# Mutating a nanobody against holo-[acyl-carrier-protein] synthase

The target is holo-[acyl-carrier-protein] synthase from a Gammaproteobacteria bacterium.

Target sequence: MKILGTGIDIVEISRIAKSYERFSENFASKILHDDELIELKNSIDKVSFLAKRFAVKEAFSKALGTGIRDNVHWCKMYVRHDEKGKPILKFTDEFAQEILAEKLDVHISISDEKKYVVAQALIIEKAT

Starting nanobody, numbered sequentially along its chain: EVQLVESGGGLVQAGGSLRLSCVASGITVRTAFLAWYRQPPGNERDWVATITPDSIYYADSVKGRFTVSRDNAKNTLYLQMNSLEPEDTATYYCWDFWEDIWGQGTLVTVSS

Computed backbone of the complex, before any changes:
């Protein structure tokens, strides 16, 4: 097992709030996968939801670095939660195929306060 | 006020090269989230490349041929386009993610 990269991102929630207030669903569609857009519609705190998704996708992009991936897009990732509420980063079919082919195991963590969201990503090469 | 101004478009033969510029004001290119898009005649706007403070991303159709860079002293984003093909013919726009501001565009025509 080998650590291939780590990434961390911090996002000021008010920056997300300003863009969402101006552009609403058009702004959200720049960050969110289609499944997450549906989830956003049902969310109580849409700005916090968006900030968490932006932060984790940026943390993952940083963890990749230029040596692993050249074509990361925010909309090709989405977050799910396991039975205990742990966030898990998932990818679209073509990106998922790249992740599987490279034998990558991706771990994320998200934390927030009133003004900020912090997210971390850890990318591990799976043992075979 | 944020403004983005593209330039450097023109007519070029297939296999040729061209460098586009996007001069920014009201934002700092070093720390911005900027992208190049292109709109072929009669078609929708397509993503070409994105540059963030930490990373650069390219569409599959331009990888290895196009390079994004910036000159912080001139507050300018560049798109170096090599090995141009007729299908690269489009109006090229630069775009700022956070402000959602587009430039006016610069036309690139690649003749066969």
């Amino acid at each position: 097992m080998k650590i291939l990269g780590t990434g961390i991102d911090i996002v000021e929630i008010s920056r997300i709030a300003k863009s969402y207030e101006r552009f609403s669903e058009n702004f959200a569609s720049k960050i969110l996968h289609d499944d997450e857009l549906i989830e956003l519609k049902n969310s109580i705190d849409k700005v916090s939801f968006l900030a968490k998704r932006f932060a984790v996708k940026e943390a993952f992009s940083k963890a990749l670095g230029t040596g692993i991936r050249d074509n990361v897009h925010w909309c090709k990732m989405y977050v799910r939660h396991d039975e205990k509420g742990k966030p898990i980063l998932k990818f679209t079919d073509e990106f998922a195929q790249e992740i599987l082919a490279e034998k990558l195991d991706v771990h994320i963590s998200i934390s927030d306060e009133k003004k900020y969201v912090v997210a971390q990503a850890l990318i591990i090469e799976k043992a075979t | 006020e944020v403004q983005l101004v593209e330039s450097g478009g023109g007519l070029v033969q297939a296999g040729g090269s061209l460098r586009l510029s996007c001069v920014a004001s009201g934002i700092t290119v070093r720390t911005a989230f900027l992208a190049w898009y292109r709109q072929p005649p009669g078609n929708e706007r397509d993503w070409v490349a994105t540059i963030t403070p930490d990373s650069i991303y390219y569409a599959d159709s331009v990888k290895g041929r196009f390079t994004v860079s910036r000159d912080n002293a001139k507050n300018t984003l560049y798109l170096q386009m090599n090995s141009l093909e007729p299908e690269d013919t489009a109006t090229y726009y630069c775009w700022d993610f956070w402000e959602d501001i587009w430039g006016q565009g610069t036309l690139v025509t690649v003749s066969s």

All structures and binding effects described here are computed predictions, with no experimental measurements behind them.

## Round 1

F97A/D100Y changes the binder's CDR3, where F97 nestles among target F27, I31 and F54, and D100 rests against target F23. The result is a large predicted loss, and the starting design remains the current lead. The variant cannot be placed reliably. Alanine probably leaves the hydrophobic patch uncovered, though the new tyrosine may also interfere.

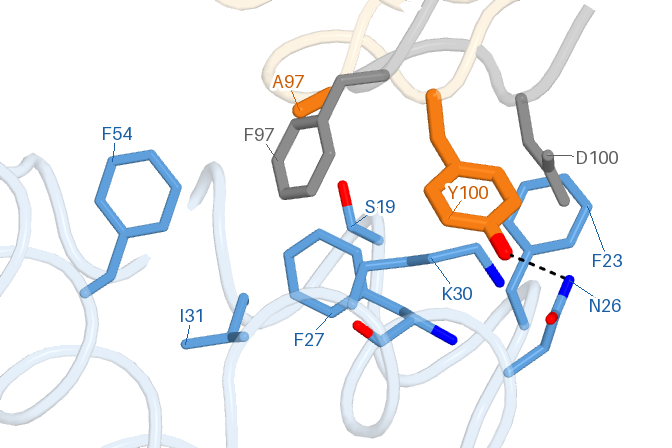
F97A/D100Y beside target F23, F27, I31 and F54, with old side chains gray, new ones orange and target residues blue. In every panel, a dashed line is a polar contact in that particular model; the text goes by what most predictions agree on, which may be fewer bonds.

## Round 2

In Y58R/W98D, binder Y58 of CDR2 only grazes target D70 and N71. Binder W98 lies against target R15, I16 and F54, with a backbone hydrogen bond to S19. Predicted affinity is lower, and no dependable pose emerges. A small, charged aspartate seems a poor substitute for a broad ring on this partly hydrophobic surface, but the arginine's effect cannot be separated.

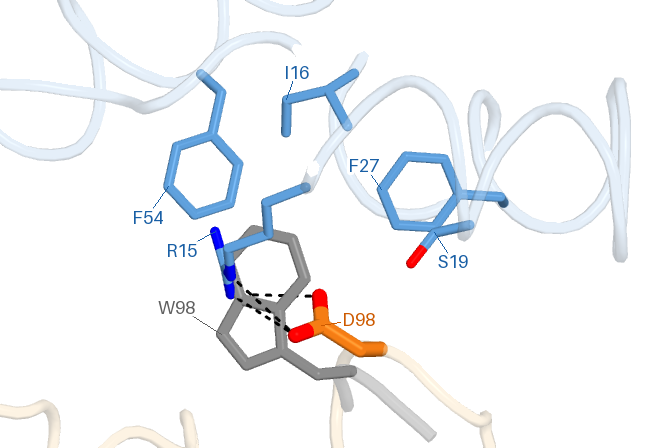
W98D with target R15, I16, S19, F27 and F54.

## Round 3

T52Y/D54H/D100T alters binder T52, which has no consistent contact, D54, which forms a salt bridge with target K62, and D100, which meets target F23. The variant is much less likely to bind, by the model, and its position is uncertain. Losing the salt bridge or crowding CDR2 with tyrosine could each contribute.

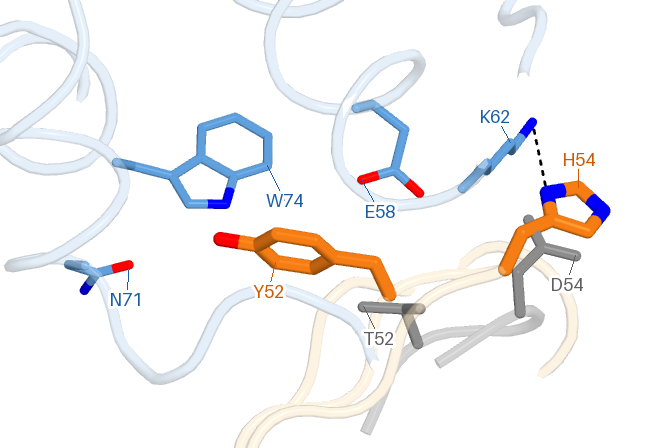
T52Y/D54H near target E58, K62, N71 and W74.

## Round 4

F33I/Y57S/F97A replaces an aromatic residue in each CDR. Binder F33 contacts target F54, E58 and W74, Y57 hydrogen-bonds to target S61, and F97 covers the patch around target F27. The set is predicted to impair binding severely. No reliable complex results, plausibly because the smaller side chains give up too much surface at once.

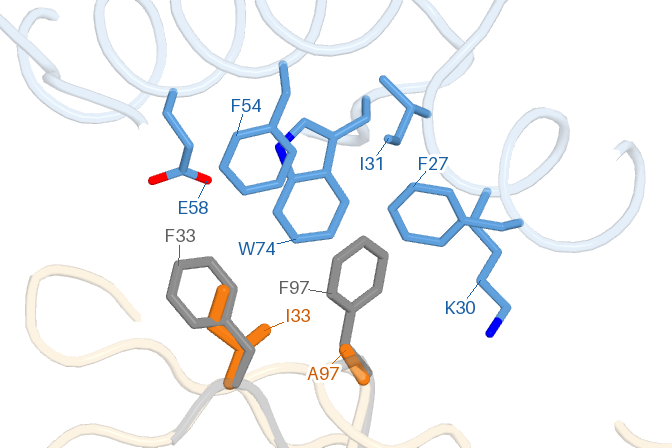
F97A/F33I overlaid on the lead's pose, with target F27, I31, F54, E58 and W74.

## Round 5

A32T/I56K changes binder positions in CDR1 and CDR2, neither of which holds a steady contact with the target. Predicted affinity is higher, and this becomes the current lead. Binder T32 now brushes target R15, while K56 still has no regular partner. Such sparse contacts do not explain the gain, and neither mutation can be credited alone.

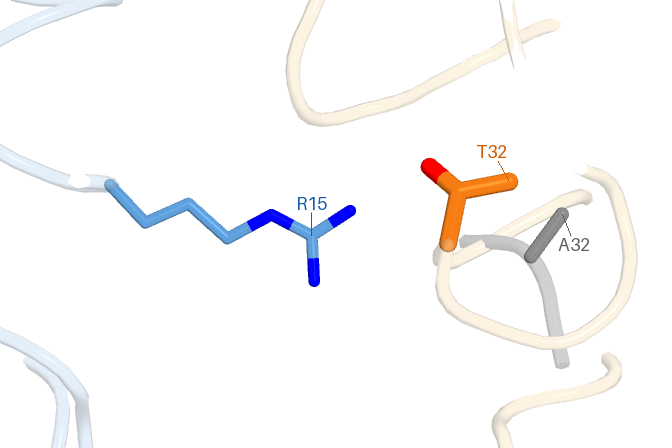
A32T next to target R15.

## Round 6

Next comes Y57W/W98G/D100N. In the current lead, binder Y57 lies against target G67, and D100 lightly touches target K30. Binder W98 spans target R15, I16, F27 and F54, with its backbone bonded to S19. The variant is far inferior by the score and has no trustworthy pose. Glycine removes the whole tryptophan side chain and loosens the loop, making it a likely contributor.

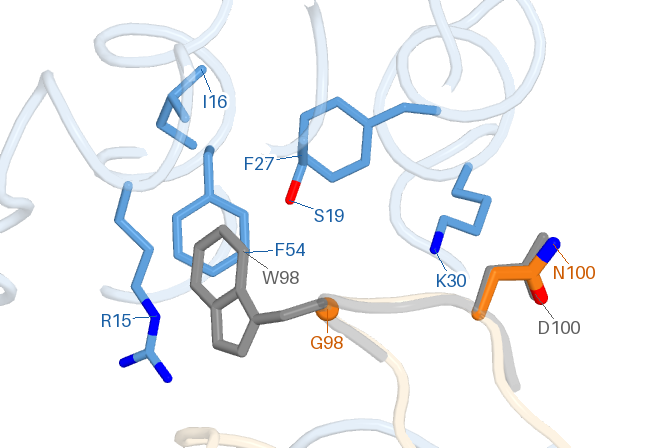
W98G/D100N overlaid on the lead's pose, with target R15, I16, S19, F27, K30 and F54.

## Round 7

F33R/Y57F/W98Y exchanges binder F33, which sits by target F54, E58 and W74, Y57, by target G67, and W98, on the surface around target I16. Together they are predicted to improve binding, and all three carry forward.

Binder R33 forms salt bridges with target E58 and D70 while still touching W74, and F57 settles against target S61 and K62. Binder Y98 retains only target R15 and the S19 backbone bond, and F97 loses a backbone hydrogen bond to target K30. Placing a positive charge between acidic residues is a plausible source of the gain, though it is not isolated here.

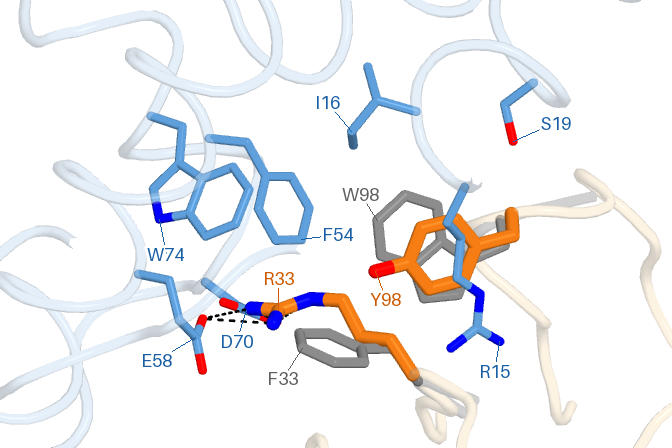
W98Y/F33R with target R15, S19, F54, E58, D70 and W74.

## Round 8

Y98W, on its own, returns tryptophan to the binder position where tyrosine touches target R15 and bonds to S19 through its backbone. This is a predicted gain and gives a new lead.

Binder W98 keeps those contacts and recovers target I16, F27 and F54, suggesting that the larger ring fills this hydrophobic surface better. The pose also shifts. Target D70 gains a contact with binder F57, a hydrogen bond to the backbone of Y58 and a salt bridge with framework K63. Binder D54 no longer sits close to the like charge of target E58.

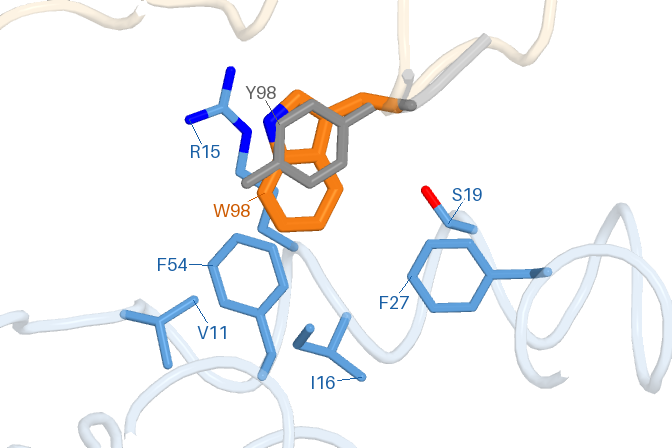
Y98W among target V11, R15, I16, S19, F27 and F54.

## Round 9

R33M/W95Q replaces binder R33, which pairs with target E58 and touches W74, and CDR3's W95, which leans on target K30. Predicted affinity is far lower. The nanobody adopts a different pose, with M33 against target F27 and F54, and Q95 just reaching target R22. Removing both the charge pair and the ring against lysine probably leaves too little to hold the earlier orientation.

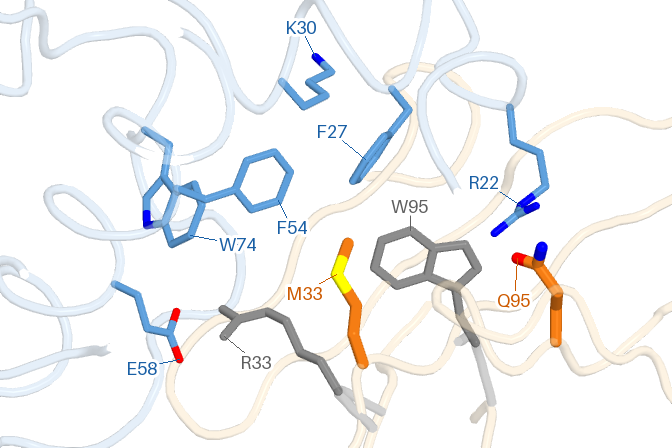
R33M/W95Q with target R22, F27, K30, F54, E58 and W74.

## Round 10

S55A/F97L/E99Q involves binder S55, which skims target K62, F97, on target F27, I31 and F54, and E99, which forms a salt bridge with target R22. The model makes this variant far less likely to bind and gives it no reliable placement. Leucine is hydrophobic but lacks a flat aromatic face, and glutamine lacks the charge that complements arginine. Either could matter.

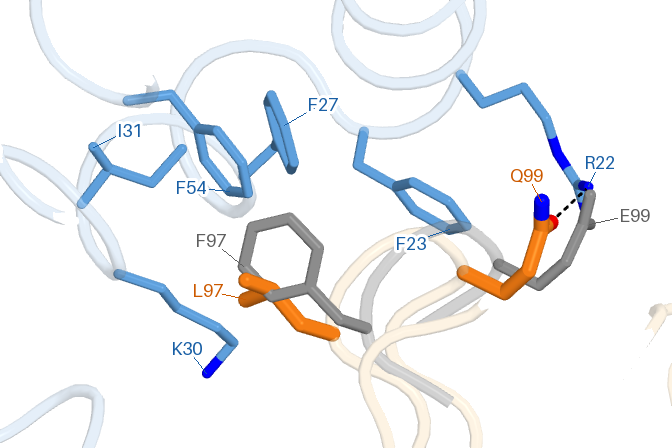
F97L/E99Q near target R22, F23, F27, I31 and F54.

## Round 11

R33F/F57L restores the binder's original phenylalanine in place of the arginine at target E58 and W74, and puts leucine where F57 meets target S61, K62 and D70. A large predicted loss follows, with no settled pose. Earlier leads accommodated F33, so the trouble may lie in giving up the salt bridge and the neighboring ring together.

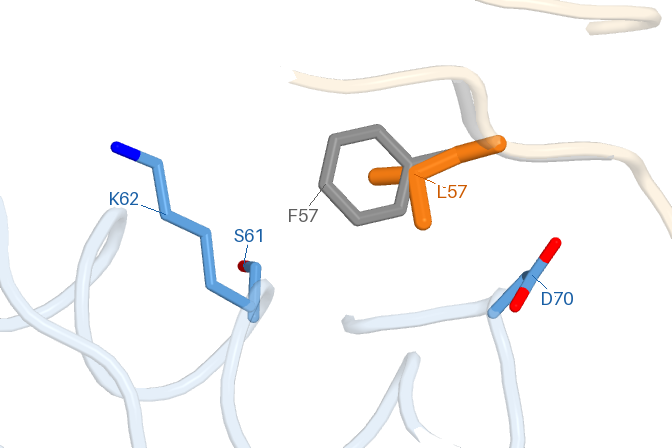
F57L overlaid on the lead's pose, with target S61, K62 and D70.

## Round 12

In T31S/T52I, binder T31 hydrogen-bonds to target R15 through its backbone, and T52 makes slight contact with target E58. Predicted affinity is essentially unchanged, and the current lead stays. Binder S31 preserves the bond, as a backbone interaction allows. Binder I52 rests more fully on target E58, but F57 and Y58 lose their contacts with target D70, so the changes may offset each other.

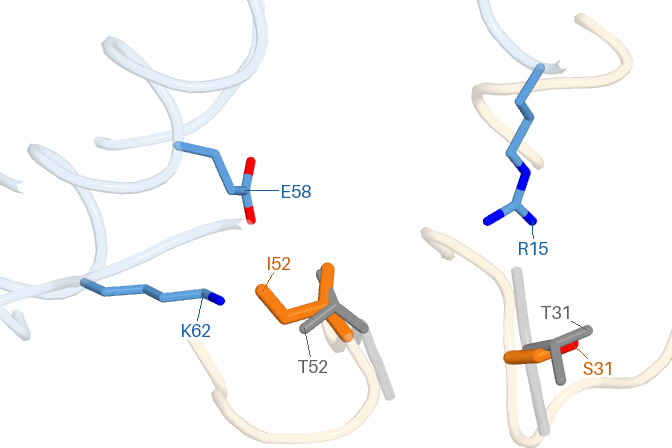
T52I/T31S with target R15, E58 and K62.

## Round 13

D54L/Y58F changes binder D54, the salt-bridge partner of target K62, and Y58, whose backbone bonds to target D70. The pair is predicted to impair binding greatly.

Binder L54 hardly reaches target K62, and F58 only brushes target I68. As the pose shifts, framework W47 trades target N71 for R69, binder F97 picks up target N71, and binder K63 loses its salt bridge to target D70. The new contacts apparently cannot make up for the lost charge pairs.

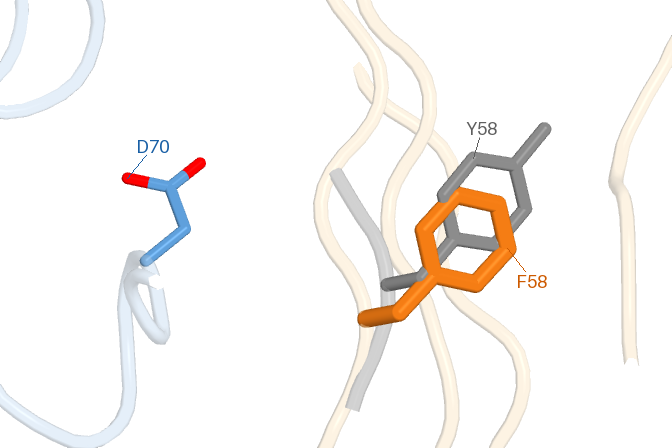
Y58F beside target D70.

## Round 14

S55A/Y58W alters binder S55, at the edge of target K62, and again Y58, with its backbone bond to target D70. The variant is about level by the score and is not carried forward. In a shifted pose, binder A55 lies against target K62 and W58 skims target T66, G67 and R69. Binder F57, position 58 and K63 all lose their contacts with target D70. Those contacts therefore seem dispensable here, which points toward D54L as the costlier mutation in round 13.

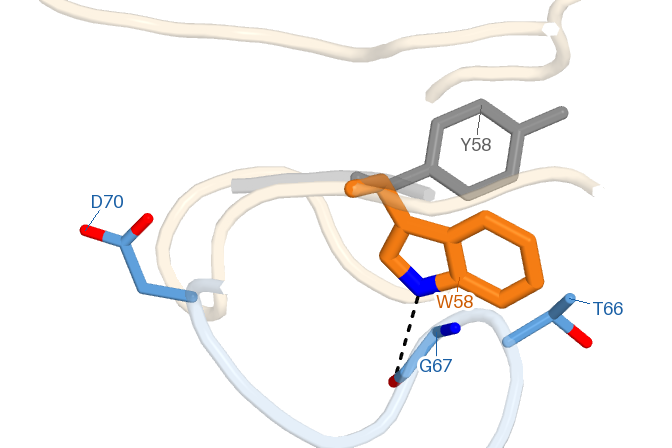
Y58W with target T66, G67 and D70.

## Round 15

T52S/D54K/F57Y modifies CDR2, where binder T52 grazes target E58, D54 pairs with target K62, and F57 contacts target S61, K62 and D70. Predicted affinity falls steeply, and the pose is unresolved. Lysine at binder position 54 would face the target's own lysine, probably turning attraction into repulsion. Tyrosine at 57 is a less obvious culprit, since earlier leads carried it.

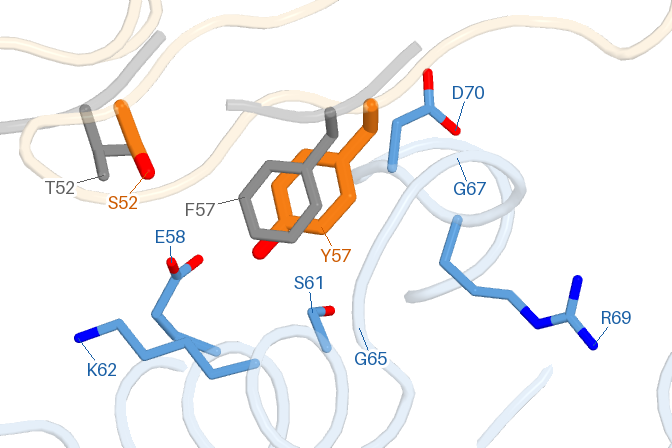
F57Y/T52S near target E58, S61, K62 and D70.

## Round 16

S55N/Y58D/W98F replaces binder S55, beside target K62, Y58, bonded to target D70, and W98, on target R15, I16, F27 and F54. The variant is less likely to bind, by the model.

Binder N55 contacts target K62, D58 only just meets target G67, and F57 and K63 part from target D70. Binder F98 keeps target R15, F54 and the S19 backbone bond but misses I16 and F27. As with tyrosine, a smaller ring appears to underfill the site, although binder D58 might also be repelled by target D70.

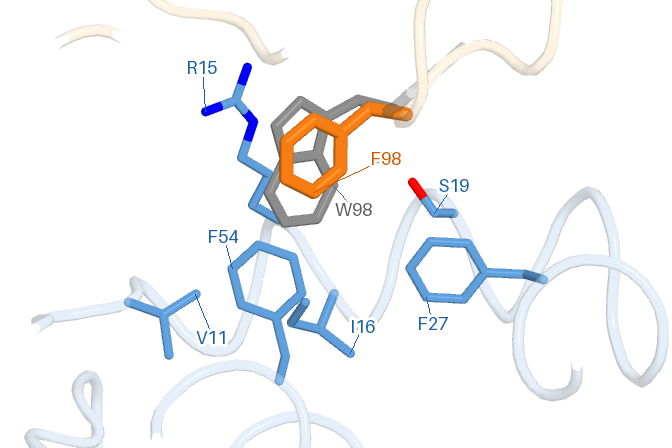
W98F among target V11, R15, I16, S19, F27 and F54.

## Round 17

T31Q/T32D/W98E changes binder residues gathered around target R15: T31 bonds to it through the backbone, T32 touches it lightly, and W98 covers it along with the adjacent hydrophobic surface. The outcome is a large predicted loss, without a credible pose. Acids might seem suited to a nearby arginine, but glutamate is probably a poor match for target I16, F27 and F54.

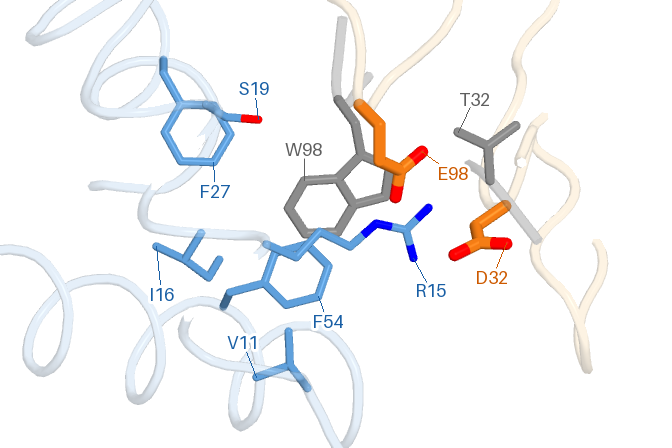
W98E/T32D overlaid on the lead's pose, with target R15, I16, S19, F27 and F54.

## Round 18

R33F/E99D alters two salt-bridging binder residues: R33, paired with target E58, and E99, paired with target R22. This variant is far inferior by the score, and the model cannot place it with confidence. Phenylalanine removes one charge pair, and the shorter aspartate may struggle to make the other. Their separate costs are unknown.

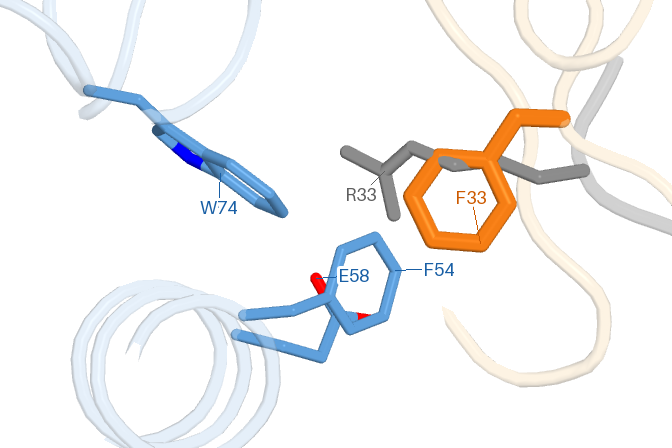
R33F with target F54, E58 and W74.

## Round 19

R33A/K56T/F57Y replaces binder R33, at target E58 and W74, K56, now in faint contact with target D70, and F57, against target S61, K62 and D70. Predicted affinity is much lower, with no dependable pose. Alanine supplies neither arginine's charge nor the original phenylalanine's bulk, which may explain much of the loss.

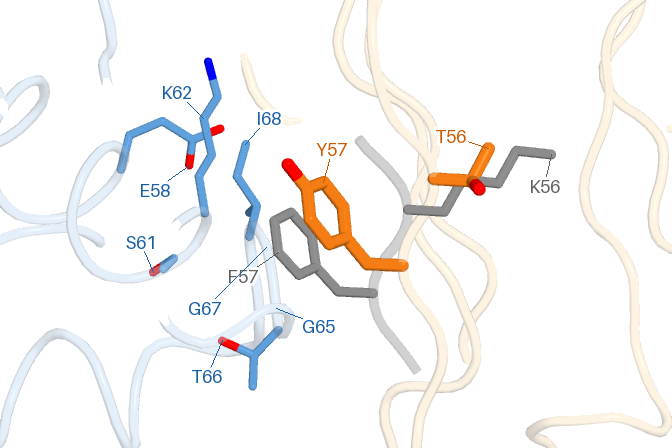
F57Y/K56T near target E58, S61, K62 and G67.

## The best design and what the target favors

The best design is the lead from round 8, which differs from the start by A32T/F33R/I56K/Y57F. Its predicted affinity is far higher, and its interface is modelled with confidence.

Final sequence: EVQLVESGGGLVQAGGSLRLSCVASGITVRTTRLAWYRQPPGNERDWVATITPDSKFYADSVKGRFTVSRDNAKNTLYLQMNSLEPEDTATYYCWDFWEDIWGQGTLVTVSS

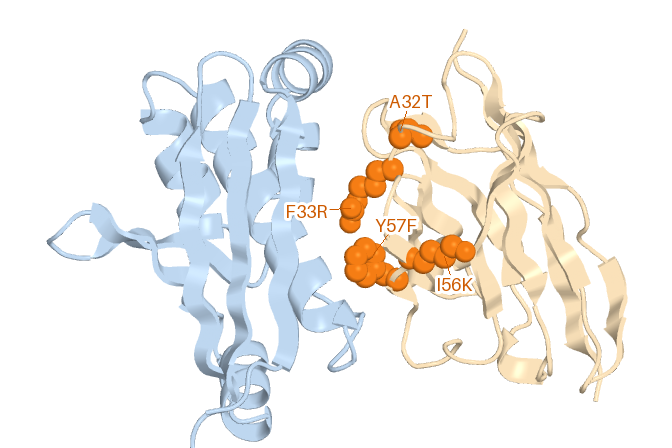
The final complex, with the target pale blue, the binder pale orange and side chains that differ from the start as orange spheres.

The predictions favor large aromatic side chains in CDR3 against the target's helices. Binder W98 covers target R15, I16, F27 and F54, and its advantage over tyrosine is the only effect tested in isolation. Binder F97 adds coverage of target F27, I31 and F54, while W95 rests on target K30. In CDR2, F57 suits the surface at target S61 and K62.

Around these rings, the model prefers complementary charges: binder R33 with target E58, D54 with target K62, E99 with target R22, and D100 with target K30. Binder positions 31, 52, 55 and 58 tolerate some substitutions, and the contacts with target D70 can be lost without a clear predicted cost.

The predictions argue against smaller or acidic residues at binder position 98, nonaromatic residues at 57, 95 or 97, and removing or reversing the paired charges. Most of these warnings rest on combined mutations, so they are firmer as a pattern than for any single residue.